User: The target is a bacterial 7,8-dihydroneopterin aldolase: MNTLRLKNMKIFAYHGVNNYEKKFGAEFQIDLEITYDNNKSFISDKLKDVINYEEVYVDVEYCVKENKYNLIEALAEEILNFIMLKYTVVETSVVRVRKPFAPIKGIFDNIEFEIAKKRSDYE

The starting binder is a nanobody: QVQLQESGGGLVQAGGSLRLSCAASGSISNAYFIGWYRQAPGKQRELVAAIWGSGYIDYANSVKGRFTISRDNAANTVYLQMNSLKPEDTAVYYCNVAIRLPSGKYKNYWGQGTQVTVSS

This is the structural model for those sequences.
């Protein structure tokens, strides 16, 4: 079982409940972690036998830019569903969405939502 | 519930064409995802072509320019036009539809598969 991680993808988009978030946007930070069994790629050393991380990045960017959600939870679930549907070899997926400069009172770097699913969650 | 039935598979010589059909027992007009997958003996199932609910169409690199996915919502049918077939396209082809449930979750429906064999 192999793990591929795309760490801290920075993607500008217009998610949020507040009007200023919808108008001005923000730079969202996305982590994606996927596990899969690809023993064949270890032996063959061929790109077609592994998950292409460049394609995965494009898919995540598509999900983030082509949708507009009020909640980062909904965005995270959309990304996770897209990956799990497109890449059927994936056994587990974890998505983290961070929203820097969150519009709440307090001193901290960001708010992060994490969602994880496994193949058995898709019937 | 939606039931899917693939048809149109068979034996064809290299360079030939086949058109696969996937008949759905219910409406697919609001599907989140419609896809064709294939699985060759000893290999993992791979996505070949997809239509997303947004209208985005995606193809595996190995079939770009040769395969075309389409849908007929009135007939509740999904098609895969396969041109310039190669022996490496030999596989069982599966239709898949993902539909949003009232709960907000997604349900996947799979067909039984249709065999495509491309002889050299």
């Amino acid at each position: 079982m192999n793990t591929l991680r795309l760490k801290n993808m920075k993607i500008f988009a217009y998610h949020g409940v507040n009007n200023y978030e919808k108008k001005f946007g923000a730079e969202f930070q996305i982590d994606l972690e996927i596990t899969y069994d690809n023993n064949k790629s270890f032996i063959s050393d061929k790109l077609k036998d592994v998950i292409n991380y460049e394609e995965v990045y494009v898919d995540v960017e598509y999900c983030v830019k082509e949708n507009k959600y009020n909640l980062i939870e909904a965005l995270a679930e959309e990304i996770l569903n897209f990956i799990m549907l497109k890449y059927t070899v994936v056994e587990t997926s974890v998505v983290r969405v961070r929203k820097p400069f969150a519009p709440i009172k307090g001193i901290f770097d960001n708010i992060e939502f994490e969602i994880a699913k496994k193949r058995s969650d898709y019937e | 519930q939606v039931q899917l039935q693939e048809s149109g598979g068979g034996l064809v010589q290299a360079g030939g064409s086949l058109r696969l059909s996937c008949a759905a027992s219910g409406s697919i007009s609001n599907a989140y995802f419609i896809g064709w997958y294939r699985q060759a003996p000893g290999k993992q199932r791979e996505l070949v072509a997809a239509i997303w609910g947004s209208g985005y169409i995606d193809y595996a690199n190995s079939v770009k320019g040769r395969f075309t996915i389409s849908r007929d919502n009135a007939a509740n049918t999904v098609y895969l036009q396969m041109n310039s077939l190669k022996p490496e396209d030999t596989a069982v082809y599966y239709c898949n539809v993902a539909i949003r449930l009232p709960s907000g979750k997604y349900k996947n429906y799979w067909g039984q598969g249709t065999q495509v064999t491309v002889s050299s």

Where does it sit?

Reply: Mostly against target helices. Binder Tyr32, Phe33 and Trp52 gather on a hydrophobic patch formed by target Phe82 and Leu85, with target Tyr62, Glu78, Asn81 and Lys86 around it. Numbering runs sequentially along each chain, not by an antibody scheme. All structures and effects on binding here are computed, not measured.

User: Would I regret ordering p.Ser54Asp, in CDR2?

Reply: Not really; predicted binding is about the same. Binder Ser54 hydrogen-bonds to target Tyr62, but the variant cannot be placed reliably, so what aspartate does there is unknown. The parent sequence, meaning the best design so far, stays.

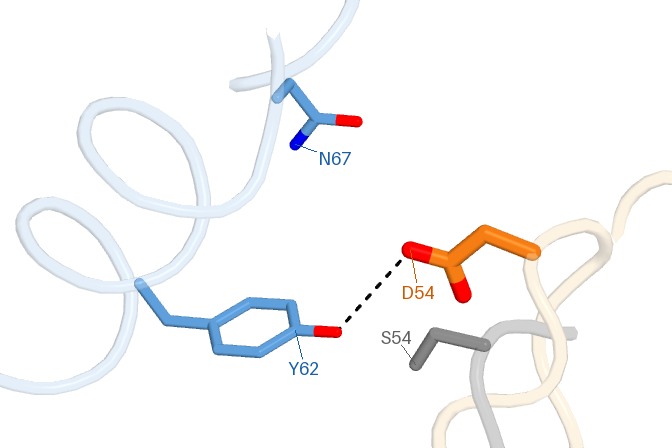
Binder p.Ser54Asp beside target Tyr62 and Asn67, with the old side chain gray, the new one orange and target residues blue. Here and below, any dashes link polar atoms that lie close in one sampled model; only those that persist from model to model count as bonds in the text.

User: Does p.Trp52Phe, in CDR2, hurt binding?

Reply: Yes, it is predicted to, and it is dropped. The tryptophan rests against target Phe82 and Leu85. A smaller ring may cover that patch less well, though the variant's pose is too uncertain to show this.

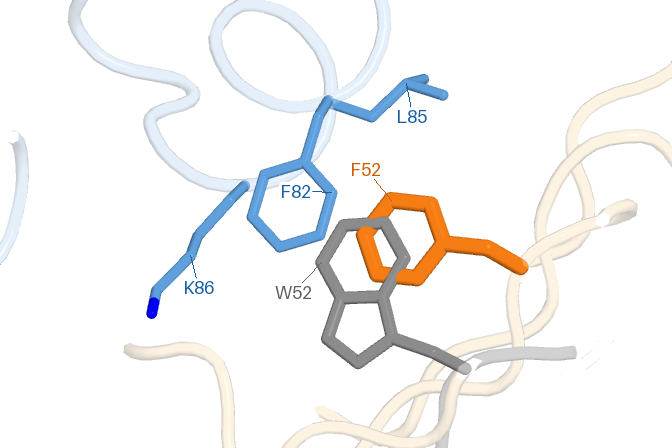
Binder p.Trp52Phe with target Phe82, Leu85 and Lys86.

User: Is p.Tyr56Phe, also in CDR2, stronger or weaker than the parent sequence?

Reply: Neither; it is modelled as equivalent and is not kept. Without its hydroxyl, the ring only grazes target Tyr62, where tyrosine packs. Elsewhere, the backbone of binder Gly104 gains a hydrogen bond to target Lys117, which may compensate.

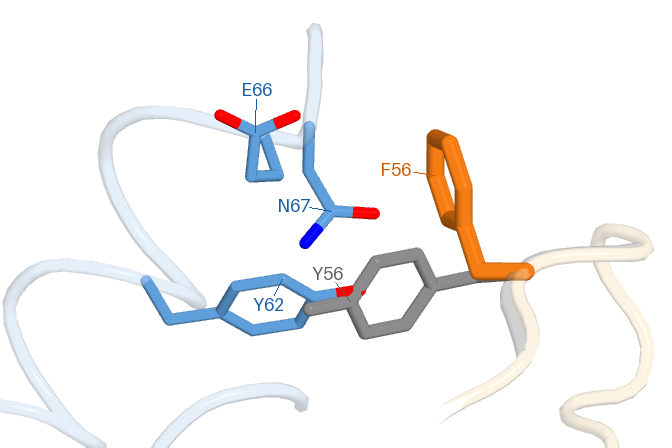
Binder p.Tyr56Phe with target Tyr62, Glu66 and Asn67, the old binder overlaid on the new pose.

User: Is the binder worse after p.Tyr106Ile, in CDR3?

Reply: No, it is predicted to bind better, and this becomes the parent sequence. Tyrosine packs against target Asn81, whereas the smaller, branched isoleucine hardly reaches it. These contacts do not explain the gain.

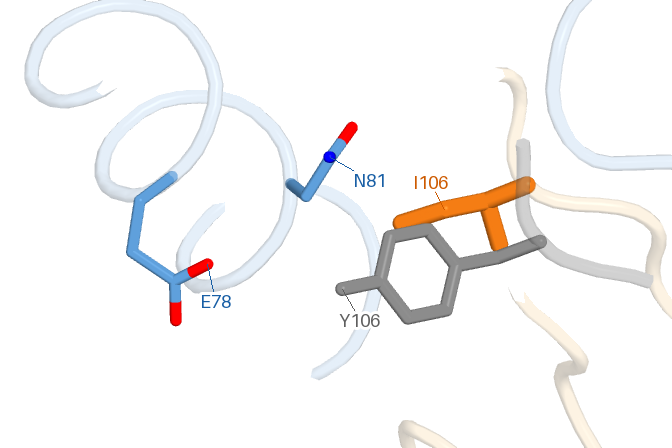
Binder p.Tyr106Ile with target Glu78 and Asn81.

User: Would I regret ordering p.Tyr32His, p.Tyr56Pro and p.Asn108Arg together, one in each CDR?

Reply: Probably; predicted binding gets far worse, so none is kept. In the parent sequence, Tyr32 hydrogen-bonds to target Glu78 and packs against it, Asn81 and Leu85. Binder Tyr56 leans on target Tyr62, and binder Asn108 brushes target Leu85 and Tyr122. The variant has no dependable pose. Proline could distort CDR2 and histidine could lose packing, but no single substitution can be blamed.

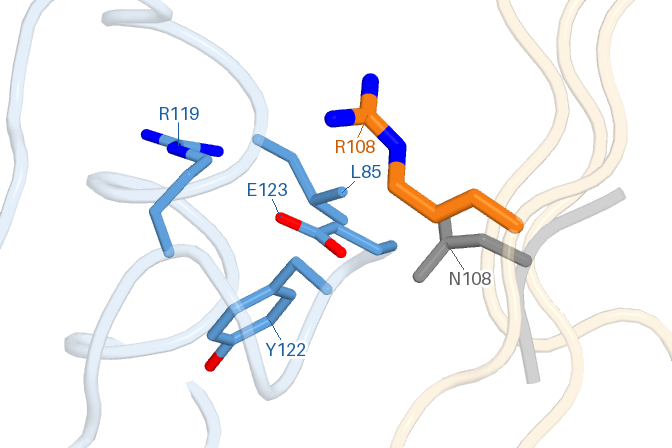
Binder p.Asn108Arg with target Leu85, Arg119, Tyr122 and Glu123.

User: Does combining p.Tyr32Lys and p.Phe33Ala in CDR1 with p.Arg100Tyr in CDR3 hurt?

Reply: Yes, computed binding weakens, and the set is dropped. Binder Lys32 forms a salt bridge with target Glu78 but lacks tyrosine's packing. Binder position 100 gives up its own bridge to that glutamate and just grazes target Asn81, while binder Ala33 scarcely reaches target Leu85. New packing by binder Trp52 on target Lys86, and by binder Ala98 and Ile106 on target Leu85, apparently cannot cover the losses.

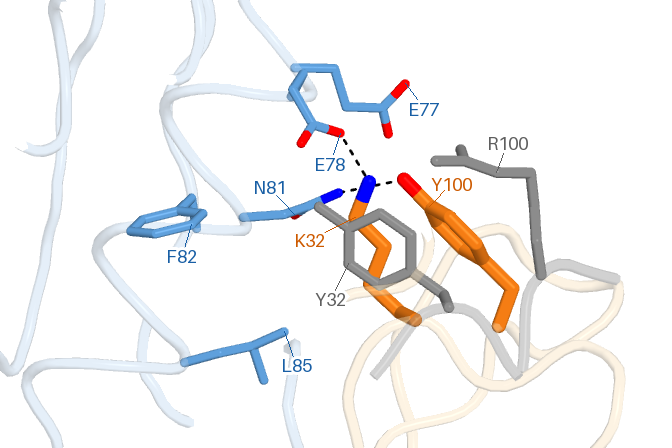
Binder p.Tyr32Lys and p.Arg100Tyr with target Glu78, Asn81 and Leu85.

User: Does p.Tyr32Glu alone make a stronger binder or a weaker one?

Reply: A weaker one, by prediction, so tyrosine stays. The variant's placement is uncertain, but glutamate removes the ring that lies against target Glu78, Asn81 and Leu85, and its negative charge plausibly repels that same Glu78.

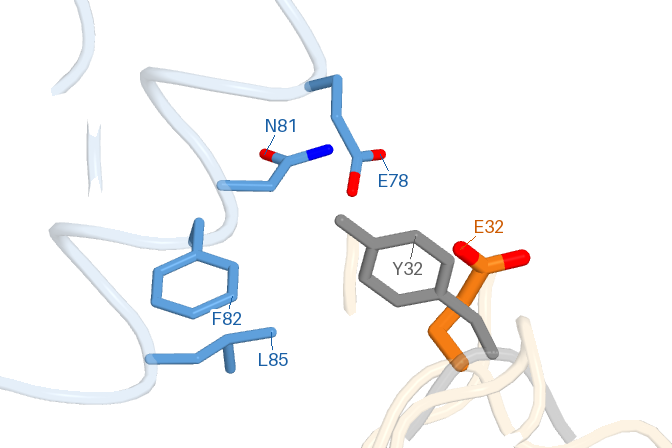
Binder p.Tyr32Glu with target Glu78, Asn81, Phe82 and Leu85.

User: Is binding worse after p.Tyr56Trp?

Reply: No, it is expected to be about the same, and the parent sequence stands. The larger ring keeps tyrosine's contact with target Tyr62 and also reaches target Phe82, with no evident benefit.

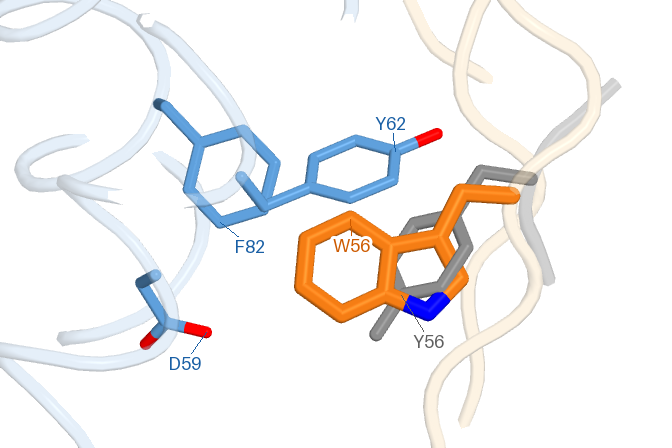
Binder p.Tyr56Trp with target Asp59, Tyr62 and Phe82.

User: Would I regret p.Trp52Phe in this round, with binder Ile106 in place?

Reply: Probably; predicted binding falls again, so tryptophan stays. This time the pose is interpretable: phenylalanine holds target Phe82 but loses target Leu85. That suggests tryptophan's broader ring helps span the patch.

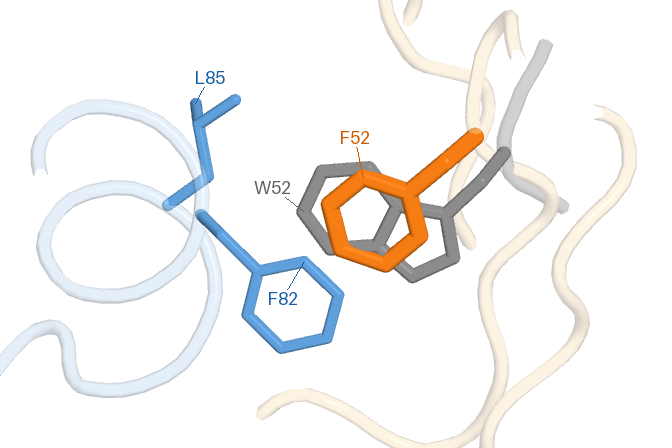
Binder p.Trp52Phe with target Phe82 and Leu85.

User: Does p.Asn108Gln, in CDR3, hurt binding?

Reply: No, it is predicted to help, and it joins the parent sequence. Asparagine only skims target Leu85 and Tyr122. Glutamine packs against that leucine and hydrogen-bonds to that tyrosine's backbone. One extra methylene seems to give the same amide the reach it needs.

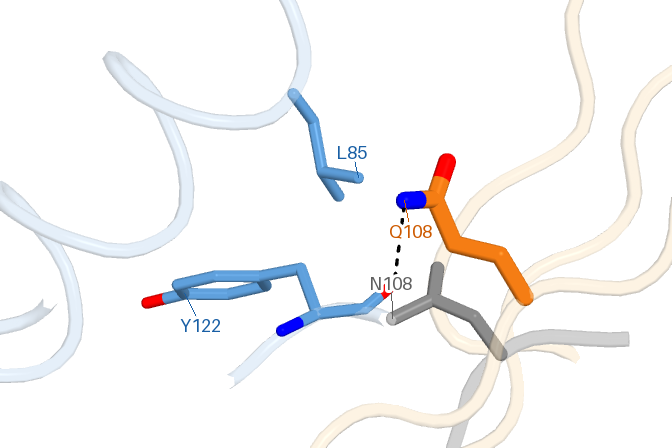
Binder p.Asn108Gln with target Leu85 and Tyr122.

User: With p.Tyr32Asn and p.Phe33Leu in CDR1, plus p.Gly104Val in CDR3, is the binder stronger or weaker?

Reply: Weaker in the prediction, so none carries forward. Binder Asn32 loses tyrosine's packing and its hydrogen bond to target Glu78, retaining only a faint touch on target Leu85. Binder Leu33 still packs there, as phenylalanine does.

Binder Gly104 grazes target Glu77, whereas its valine replacement makes a backbone hydrogen bond to target Lys117. Other contacts shift too, including a new salt bridge from binder Arg100 to target Glu77. Losing the tyrosine is a plausible cause, but this round does not isolate it.

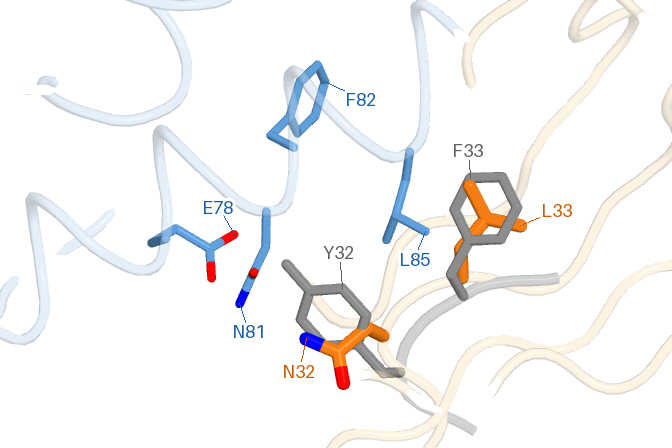
Binder p.Tyr32Asn and p.Phe33Leu with target Glu78, Asn81, Phe82 and Leu85.

User: Is the binder worse after p.Ser54Val, p.Tyr56Ser and p.Asp58Phe, all in CDR2?

Reply: No, it is predicted to bind far better, and all three enter the parent sequence. Binder Asp58 has a salt bridge with target Lys86 but sits near the like charge of target Asp59. Phenylalanine instead packs against target Tyr62, Phe82 and Lys86.

Binder Tyr56 lies on those two target rings in the outgoing parent sequence; serine instead contacts target Glu66 and hydrogen-bonds to target Asn67. Binder position 54 goes from brushing target Tyr62 to packing on that asparagine.

Elsewhere, binder Tyr32 and Trp52 gain hydrogen bonds to target Asn81 and Tyr62 respectively, while binder framework residues Tyr37 and Gln44 lose some contacts. Phenylalanine may relieve repulsion and take over the aromatic patch as serine makes room, but the credit belongs to the set.

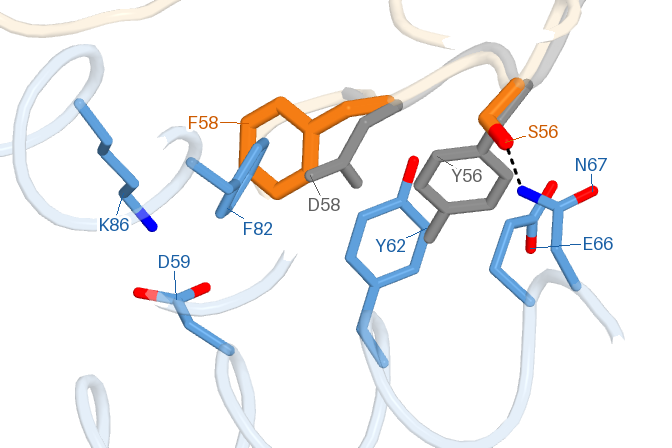
Binder p.Asp58Phe and p.Tyr56Ser with target Asp59, Tyr62, Glu66, Asn67, Phe82 and Lys86, the old binder overlaid on the new pose.

User: Would I regret ordering p.Ile57Val, in CDR2?

Reply: Not really; computed binding is essentially unchanged, and isoleucine stays. Both residues hydrogen-bond to target Tyr62 through their backbone, which probably explains why losing a methyl group matters little.

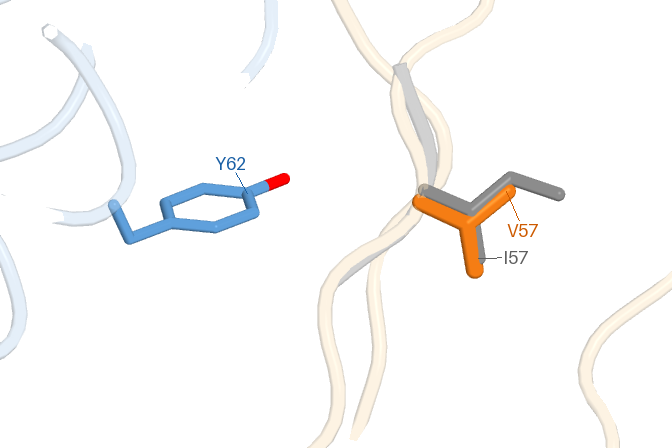
Binder p.Ile57Val with target Tyr62.

User: Does p.Phe33Val, in CDR1, hurt?

Reply: Yes, modelled binding is worse, and it is dropped. Phenylalanine rests on target Leu85, which valine seems too short to cover. Binder Trp52 picks up that leucine but loses its packing and hydrogen bond with target Tyr62, and binder Leu47 leaves target Phe82.

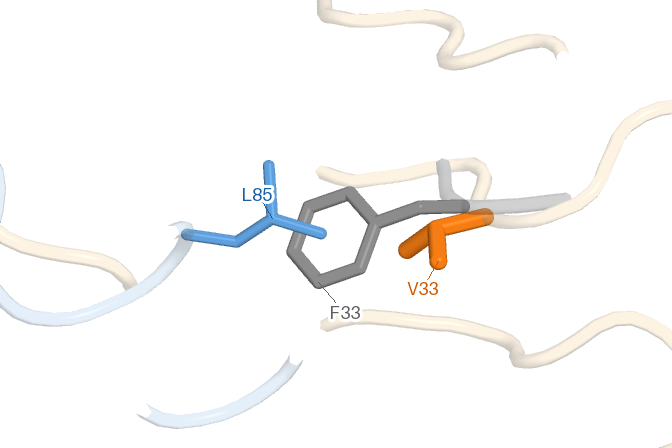
Binder p.Phe33Val with target Leu85.

User: Is p.Phe33Trp stronger or weaker than the parent sequence?

Reply: Neither; it is predicted to bind equivalently and is not adopted. Tryptophan keeps the contact with target Leu85 and adds target Phe82, while binder Ser56 gains a hydrogen bond to target Glu66. However, binder Leu47 and Trp52 lose packing on target Phe82 and Glu78 respectively, so the changes may cancel.

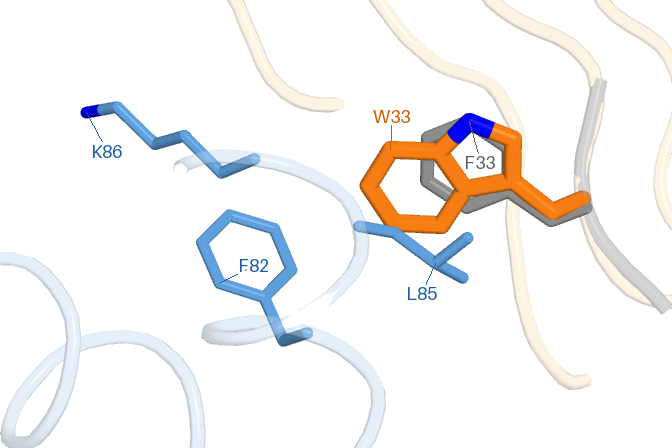
Binder p.Phe33Trp with target Phe82, Leu85 and Lys86.

User: Which design comes out best?

Reply: The one carrying p.Ser54Val, p.Tyr56Ser, p.Asp58Phe, p.Tyr106Ile and p.Asn108Gln. It is predicted to bind far better than the start, with a confidently modelled interface.

Its sequence is: QVQLQESGGGLVQAGGSLRLSCAASGSISNAYFIGWYRQAPGKQRELVAAIWGVGSIFYANSVKGRFTISRDNAANTVYLQMNSLKPEDTAVYYCNVAIRLPSGKIKQYWGQGTQVTVSS

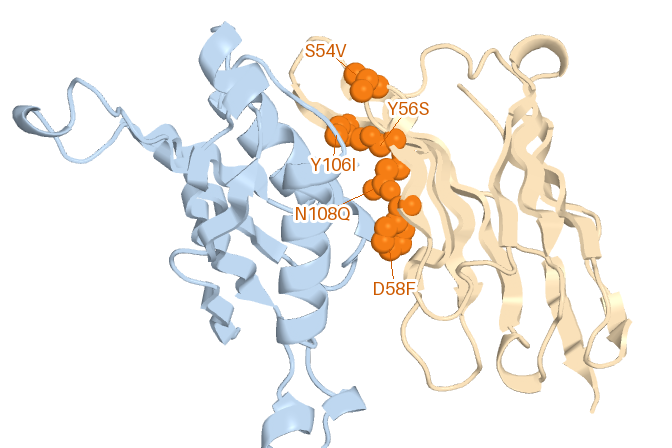
The final complex, with the target pale blue, the binder pale orange and side chains that differ from the start as orange spheres.

User: What does this target want from a binder?

Reply: The predictions favor aromatic cover over target Tyr62, Phe82 and Leu85, edged with polar contacts. On the binder, that means Tyr32 for both packing and hydrogen bonds, a large ring at 33, and tryptophan at 52. Binder Val54, Ser56 and Phe58 are favored as a group, pairing small side chains near target Asn67 with a ring on the hydrophobic patch.

In CDR3, they favor isoleucine over tyrosine at 106 and glutamine over asparagine at 108. In the best design, both residues make backbone hydrogen bonds with the target's C-terminal stretch, and binder Arg100 forms a salt bridge with target Glu78.

The predictions argue against shrinking binder Phe33 or Trp52, or putting an acid at binder position 32. Enlarging a ring that already packs, as at binder 33 or 56, brings no expected gain.